Engineer: The target is a stress-response A/B barrel domain-containing protein from unclassified Verrucomicrobiota.

Target sequence: MRIFGFGEGLARGLGFVSGGDFPRNAIRIFSVKDMLTHIVIFRTRNADKVGLLREGVETLRAIDGVKFFHCGAPVPSQRPVVDDFFDVALVVAFENDEDGLARYASHPVHVNFVENYLKPAGGKLLVYDVK

Starting nanobody, numbered sequentially along the chain: QVQLVESGGGSVQAGGSLRLSCAASGRTGDIAVMAWFRQAPGKERENVAVIGLTYGIAYYAESVKGRFTISRDNAKNTVYLQMNSLKPEDTAVYYCAAYRSSLSSGSPNEPLIYWGQGTQVTVSS

Co-folded model of the target and the binder:
Amino acid sequence: MRIFGFGEGLARGLGFVSGGDFPRNAIRIFSVKDMLTHIVIFRTRNADKVGLLREGVETLRAIDGVKFFHCGAPVPSQRPVVDDFFDVALVVAFENDEDGLARYASHPVHVNFVENYLKPAGGKLLVYDVK
Amino acid sequence: QVQLVESGGGSVQAGGSLRLSCAASGRTGDIAVMAWFRQAPGKERENVAVIGLTYGIAYYAESVKGRFTISRDNAKNTVYLQMNSLKPEDTAVYYCAAYRSSLSSGSPNEPLIYWGQGTQVTVSS
Repeated sequence: MRIFGFGEGLARGLGFVSGGDFPRNAIRIFSVKDMLTHIVIFRTRNADKVGLLREGVETLRAIDGVKFFHCGAPVPSQRPVVDDFFDVALVVAFENDEDGLARYASHPVHVNFVENYLKPAGGKLLVYDVK
Repeated sequence: QVQLVESGGGSVQAGGSLRLSCAASGRTGDIAVMAWFRQAPGKERENVAVIGLTYGIAYYAESVKGRFTISRDNAKNTVYLQMNSLKPEDTAVYYCAAYRSSLSSGSPNEPLIYWGQGTQVTVSS
């Protein structure tokens, strides 16, 4: 069983969500329990393809309808519980909405990411969906 | 900060062509991706094209595939949208967007997405 510490801090969400139109109010109070969080850990088998994969993940920012978007690289650690053996991590959150994840995954920008970035980069991914 | 200035909009008859430009200035070194969006009257803003700046791989919305081409000139920090075979349905305000890489070291106070002010494209029958 994997020890899963990566997503806990992100799932507790405090503060403001950036990345979209905020109607009427300038500020929304955002609760973690109102979100579906989609977490992907990417590892390519080819070091020459890490740049391609990273750029591909960044193109996903063009998809509307997400409440939170962050991607990052591993932080190297000596702690045994830290799994830093990956190349890119992606965290995306949708407001309380299974349909939000489906719209994201089927979005043509996401399809382009899969076909022109992920597949050519070759590798493995782990996906964790959290409520 | 990053500023984006669109240019090249205007009026053209159906079947015609226009070339839009989006020049980025300021702290542009961390920009990984640029895109064009458009908003027609009474409609929501929609993505038209996206380009990754390092590898030049492009995405196009189905409605513009084969007619529009996005390209980049990294030396000038500029992205272009060549629009051919224009249709009245392409009438919209076109917006440039620039996406700062969250994988780069940078200021945590800077926005991840920058928007231009838009340029009008009008295609008459």

Analyst: All structures and binding changes here are computed predictions, not measurements.

Engineer: How does G52S+T54A+Y99H stack up against the starting binder?

Analyst: Far behind it in predicted binding. Originally, in CDR2, G52 grazes target E55 and Y117 and the T54 backbone hydrogen-bonds to E55, while Y99 in CDR3 rests against target R61 and A62. The variant has no reliable pose, and no single swap can be blamed.

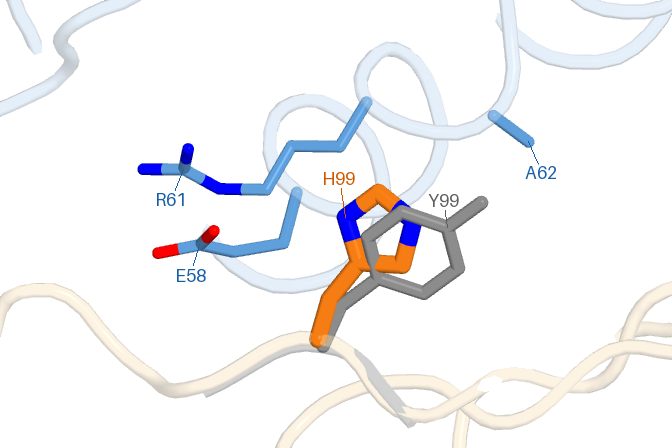
Y99H overlaid on the earlier pose, with the old side chain gray, the new one orange, and target E58, R61 and A62 blue. Each close-up shows one of several predicted models, with close polar atoms joined by dashes; a bond that most other predictions lack is treated as absent in the text.

Engineer: How does Y59R+R100G+S102D change binding?

Analyst: It sharply erodes predicted binding, leaving no dependable pose. Binder Y59 in CDR2 normally covers target P108, V109 and N112, a patch that may suit a ring better than a charge. In CDR3, R100 makes little contact, but S102 hydrogen-bonds to target E58, R61 and C71.

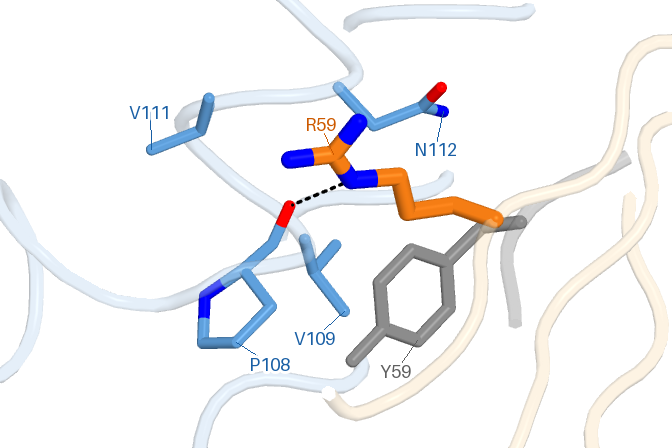
Y59R beside target P108, V109, V111 and N112.

Engineer: Does T54K+S101R raise binding?

Analyst: No, it is predicted to lower it greatly. Binder K54 keeps the backbone bond to target E55, but R101 in CDR3 only leans on target E58, where serine made a hydrogen bond. Binder L103 also loses its packing against target R54 and A73, suggesting that arginine is too bulky here.

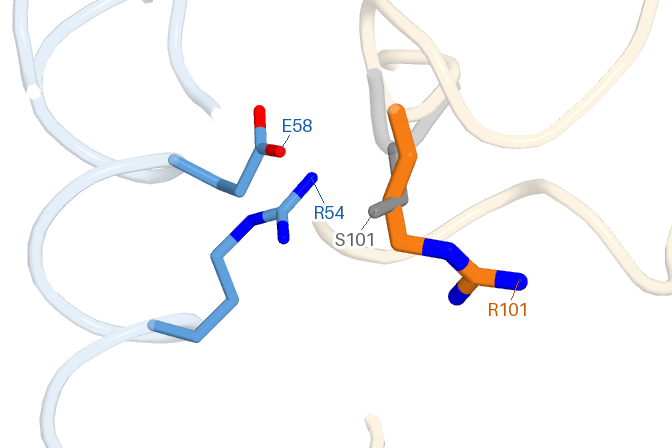
S101R with target R54 and E58.

Engineer: Is G52D+L103Y an improvement?

Analyst: No, it's a large predicted step backward, with no trustworthy pose. Binder L103 lies against target R54, C71, G72 and A73, where tyrosine may not fit. Aspartate at binder 52 would also add bulk and negative charge near target E55.

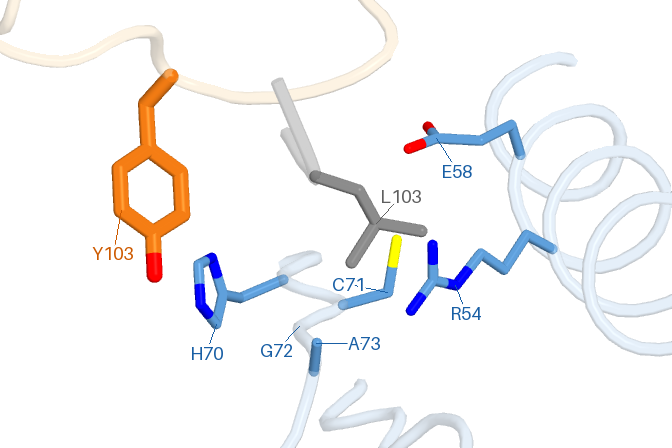
L103Y overlaid on the earlier pose, with target R54, E58 and H70 through A73.

Engineer: How does A58T+L103S+P108S alter the interaction?

Analyst: The modelled interaction is enhanced, and this design becomes the current lead. Binder S103 trades leucine's packing for a hydrogen bond to target R54, and binder S101 gains one to the same arginine. Small polar groups may suit that spot, though the swaps aren't separated. Binder 58 in CDR2 still only brushes target N112, and binder 108 in CDR3 has no lasting contact either way.

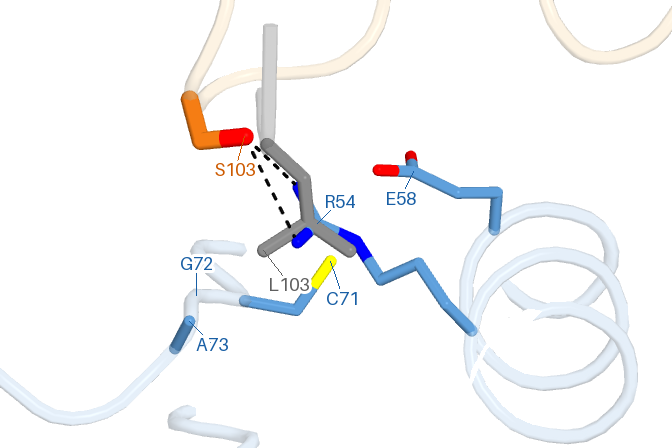
L103S with target R54, E58, C71, G72 and A73.

Engineer: How would you rate T54S+Y55K+Y99L on that lead?

Analyst: Very harmful, by prediction, with no reliable pose. Binder Y55 in CDR2 nestles against target G51, L52 and E55 and hydrogen-bonds to the L52 backbone, a fit lysine is unlikely to copy. The design also removes the binder's ring beside target R61 and A62 and trims binder T54 beside target E55.

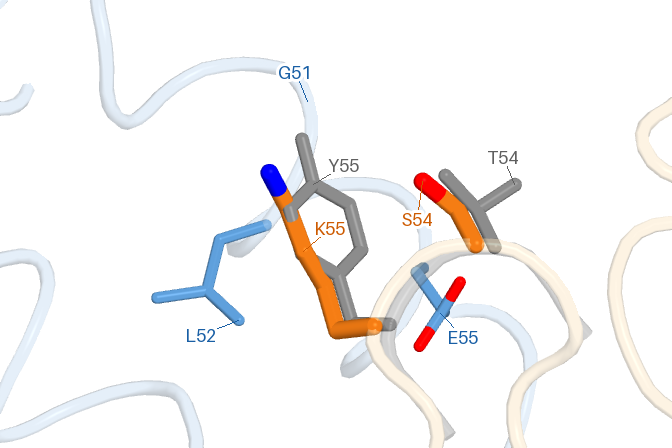
Y55K and T54S with target G51, L52 and E55.

Engineer: How does G52H+I57W compare with the current lead?

Analyst: It is predicted to fall far behind. In the lead, G52 and I57 of CDR2 sit by target Y117. The variant docks differently, with H52 bonding to the backbone of target A105 and W57 against target V114, L118 and L125. Two large rings may not fit the original arrangement.

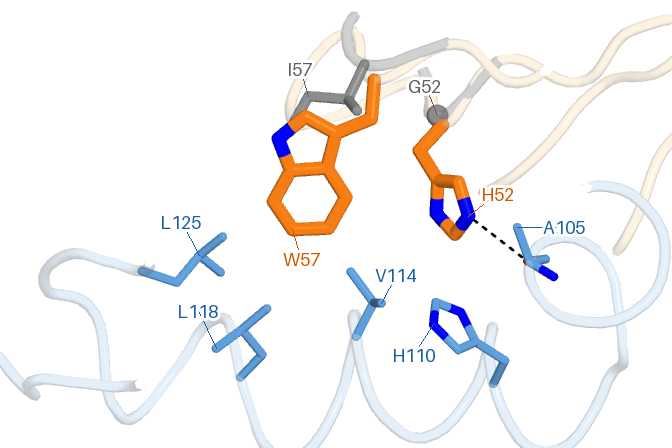
I57W and G52H, with the old binder overlaid on the new pose, near target A105, H110, V114, L118 and L125.

Engineer: What does G52M+I57L do to binding?

Analyst: It severely erodes computed binding, and the pose is uncertain. Leucine stays hydrophobic but changes the shape presented to target Y117, while methionine needs room that binder G52 does not. Crowding is plausible, though unproven.

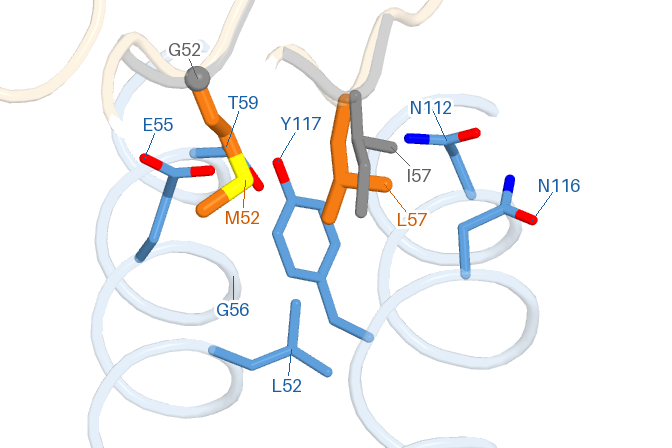
I57L and G52M overlaid on the earlier pose, with target residues including E55, T59 and Y117.

Engineer: Does T54N+I57K+S102E strengthen binding?

Analyst: No, predicted binding drops steeply, and no credible pose emerges. Lysine puts a charge where binder I57 meets target Y117. Binder S102 bonds to target R61 and the C71 backbone and lies against H70; glutamate could attract the arginine but may be too long for that niche.

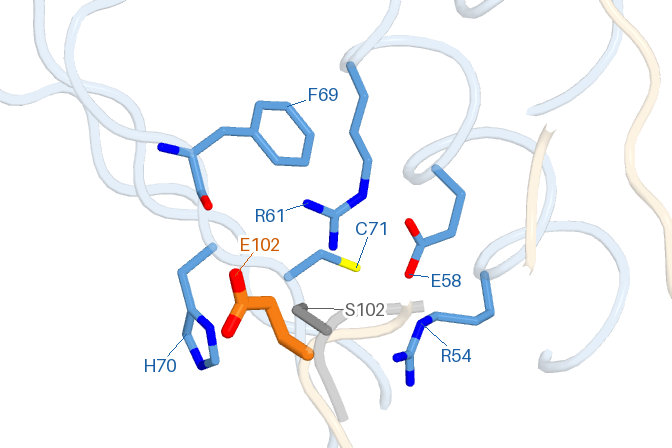
S102E with target R54, E58, R61, F69, H70 and C71.

Engineer: Does L53M+Y99H+S101A improve on the current lead?

Analyst: No, it's a predicted step backward. M53 in CDR2 keeps the backbone bond to target E55, and binder H99 still rests on target R61 and A62. The clearest loss is at binder 101, where alanine lacks the hydroxyl that bonded to target R54 and E58, making it the likeliest cause.

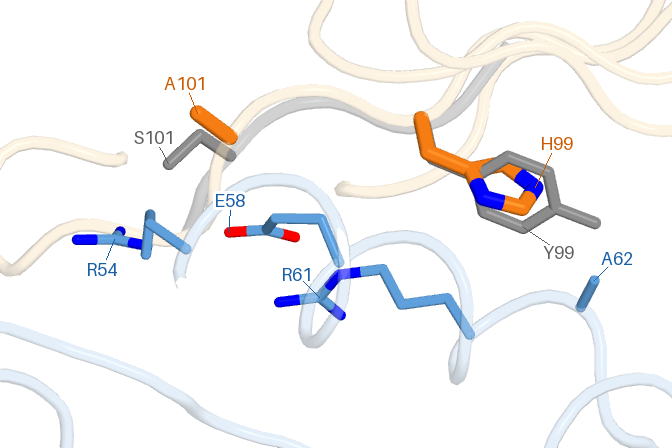
Y99H and S101A with target R54, E58, R61 and A62.

Engineer: What happens to the interaction with A32P+L112N?

Analyst: It is enhanced in the prediction, and both swaps join the current lead. Position 32 in CDR1 still sits against target E58, and 112 in CDR3 still skims target R61. Binder T54 gains a side-chain hydrogen bond to target E55. Proline may steady its loop, but the swapped residues' own contacts don't explain the gain.

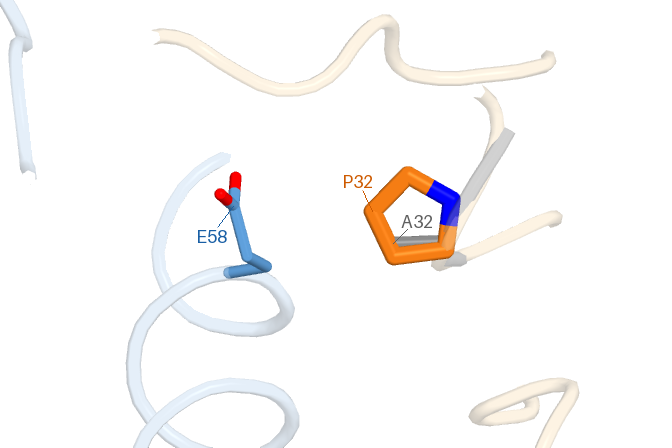
A32P beside target E58.

Engineer: What's your rating of G52Q+S101R+S102N?

Analyst: Very harmful to predicted binding, with no dependable pose. It replaces both binder serines that hydrogen-bond to target R54, E58, R61 and C71, and adds a side chain at binder 52. All three residues grow, so crowding could arise in either loop.

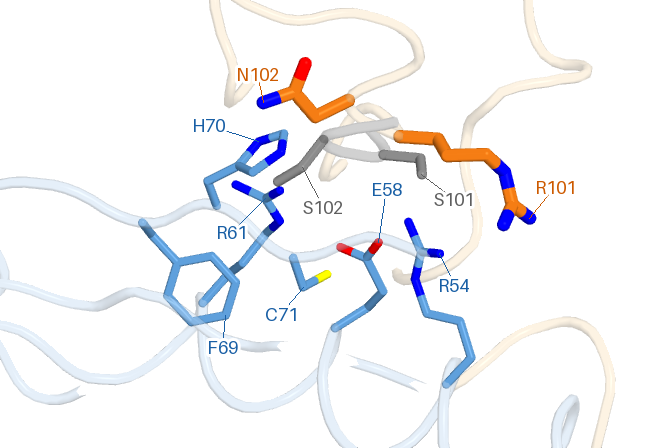
S102N and S101R overlaid on the earlier pose, with target R54, E58, R61 and F69 through C71.

Engineer: Where does G106S+E110G+I113E stand against the current lead?

Analyst: Ahead of it in predicted binding, so all three swaps carry forward. None of these CDR3 positions holds a steady target contact before or after. Elsewhere, framework F37 gains packing against target A62, while binder S103 loses its bond to target R54. The benefit may be indirect, perhaps through loop shape.

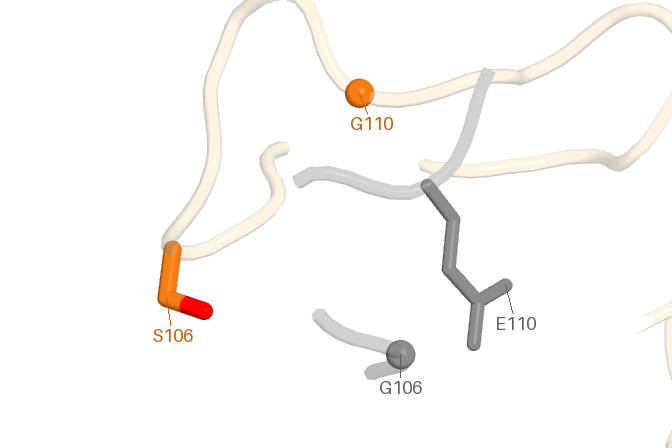
G106S and E110G, with the old binder overlaid on the new pose and no target residue close enough to draw.

Engineer: How does V33I+L53G+S102P affect binding?

Analyst: It erodes modelled binding. I33 in CDR1 keeps valine's contacts with target E58 and T59, binder G53 gains a backbone bond to target E55, and binder 102 touches only lightly before and after. However, binder V50 loses its packing on target T59, and binder T54 its side-chain bond to E55, suggesting a disturbed CDR2.

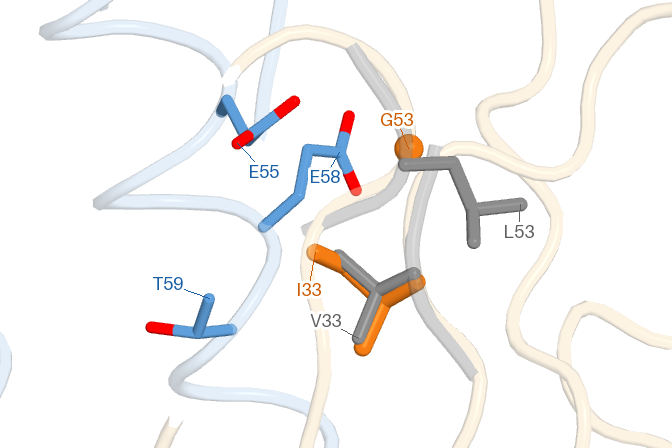
V33I and L53G with target E55, E58 and T59.

Engineer: Does L53G+Y55S+Y59R increase binding?

Analyst: No, it is expected to cut it heavily. The pose changes: binder 53 and 55 leave target E55 and bond to target E115, while binder 59 moves from target P108, V109 and N112 to target S106. The two tyrosines probably help hold CDR2 in place.

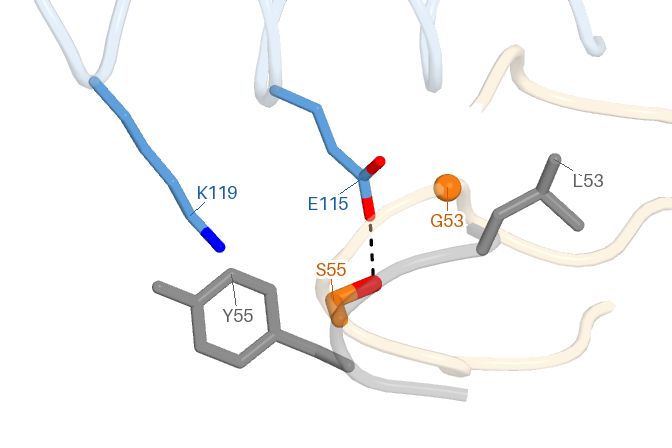
Y55S and L53G, with the old binder overlaid on the new pose, near target E115 and K119.

Engineer: Is G52V+R100S+S101A better than the current lead?

Analyst: No, it's a large predicted step backward, without a reliable pose. Binder R100 barely reaches the target, but alanine cannot make binder S101's bonds to target R54 and E58, and valine may crowd binder position 52.

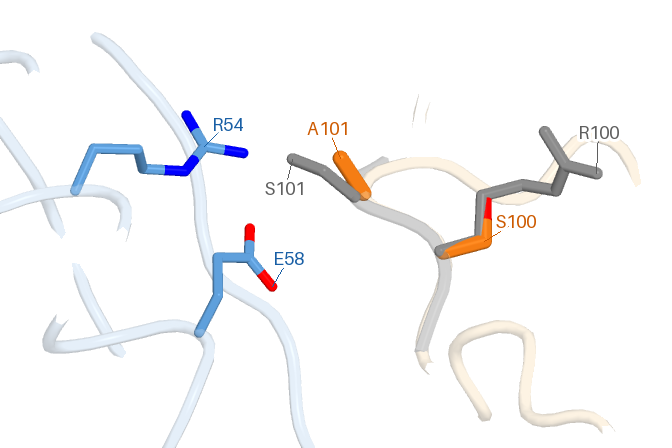
S101A and R100S overlaid on the earlier pose, with target R54 and E58.

Engineer: How does T54D+R100K alter the interaction?

Analyst: It leaves the predicted interaction about the same, and neither swap is kept. Binder D54 keeps the backbone bond to target E55 but replaces threonine's side-chain bond with a nearby like charge. Binder F37 also loses its packing on target A62, and binder Y55 its bond to target L52. New backbone bonds may compensate, from binder K100 to target R61 and from binder G56 and I57 to target E55.

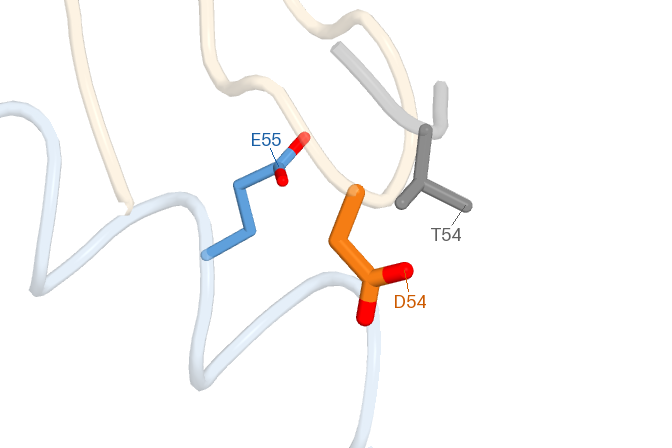
T54D beside target E55.

Engineer: Which design is best overall?

Analyst: The one carrying A32P+A58T+L103S+G106S+P108S+E110G+L112N+I113E. It is predicted to bind far better than the start, with a confidently modelled interface.

Final sequence: QVQLVESGGGSVQAGGSLRLSCAASGRTGDIPVMAWFRQAPGKERENVAVIGLTYGITYYAESVKGRFTISRDNAKNTVYLQMNSLKPEDTAVYYCAAYRSSSSSSSSNGPNEYWGQGTQVTVSS

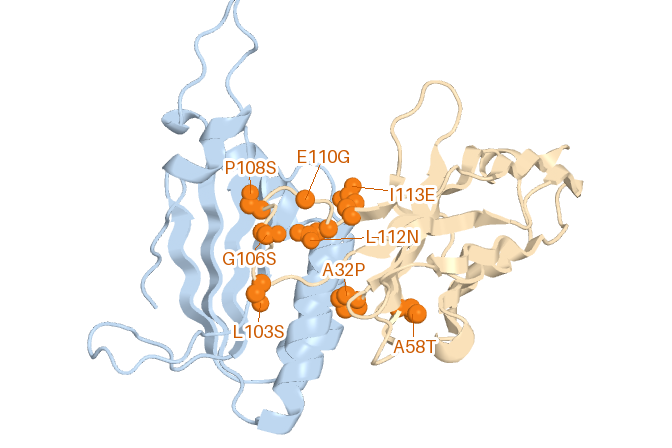
The final complex, with the target pale blue, the binder pale orange, and side chains that differ from the start as orange spheres.

Engineer: What does this target want from a binder?

Analyst: The predictions favor a CDR2 with glycine at 52, hydrogen bonds from T54 to target E55, aromatic Y55 against target G51 and L52, hydrophobic I57 against target Y117, and aromatic Y59 over target P108, V109 and N112. In CDR3 they favor Y99 against target R61 and A62 and small serines at 101 to 103, with S101 bridging target R54 and E58. The binder's compact nonpolar P32, V33 and V50 cover target E58 and T59, while framework F37 meets target A62 and framework R45 forms a salt bridge with target D64.

They disfavor designs that enlarge binder 52, remove the rings at 55 or 59, or replace I57, S101 or S102, although those swaps always come with others.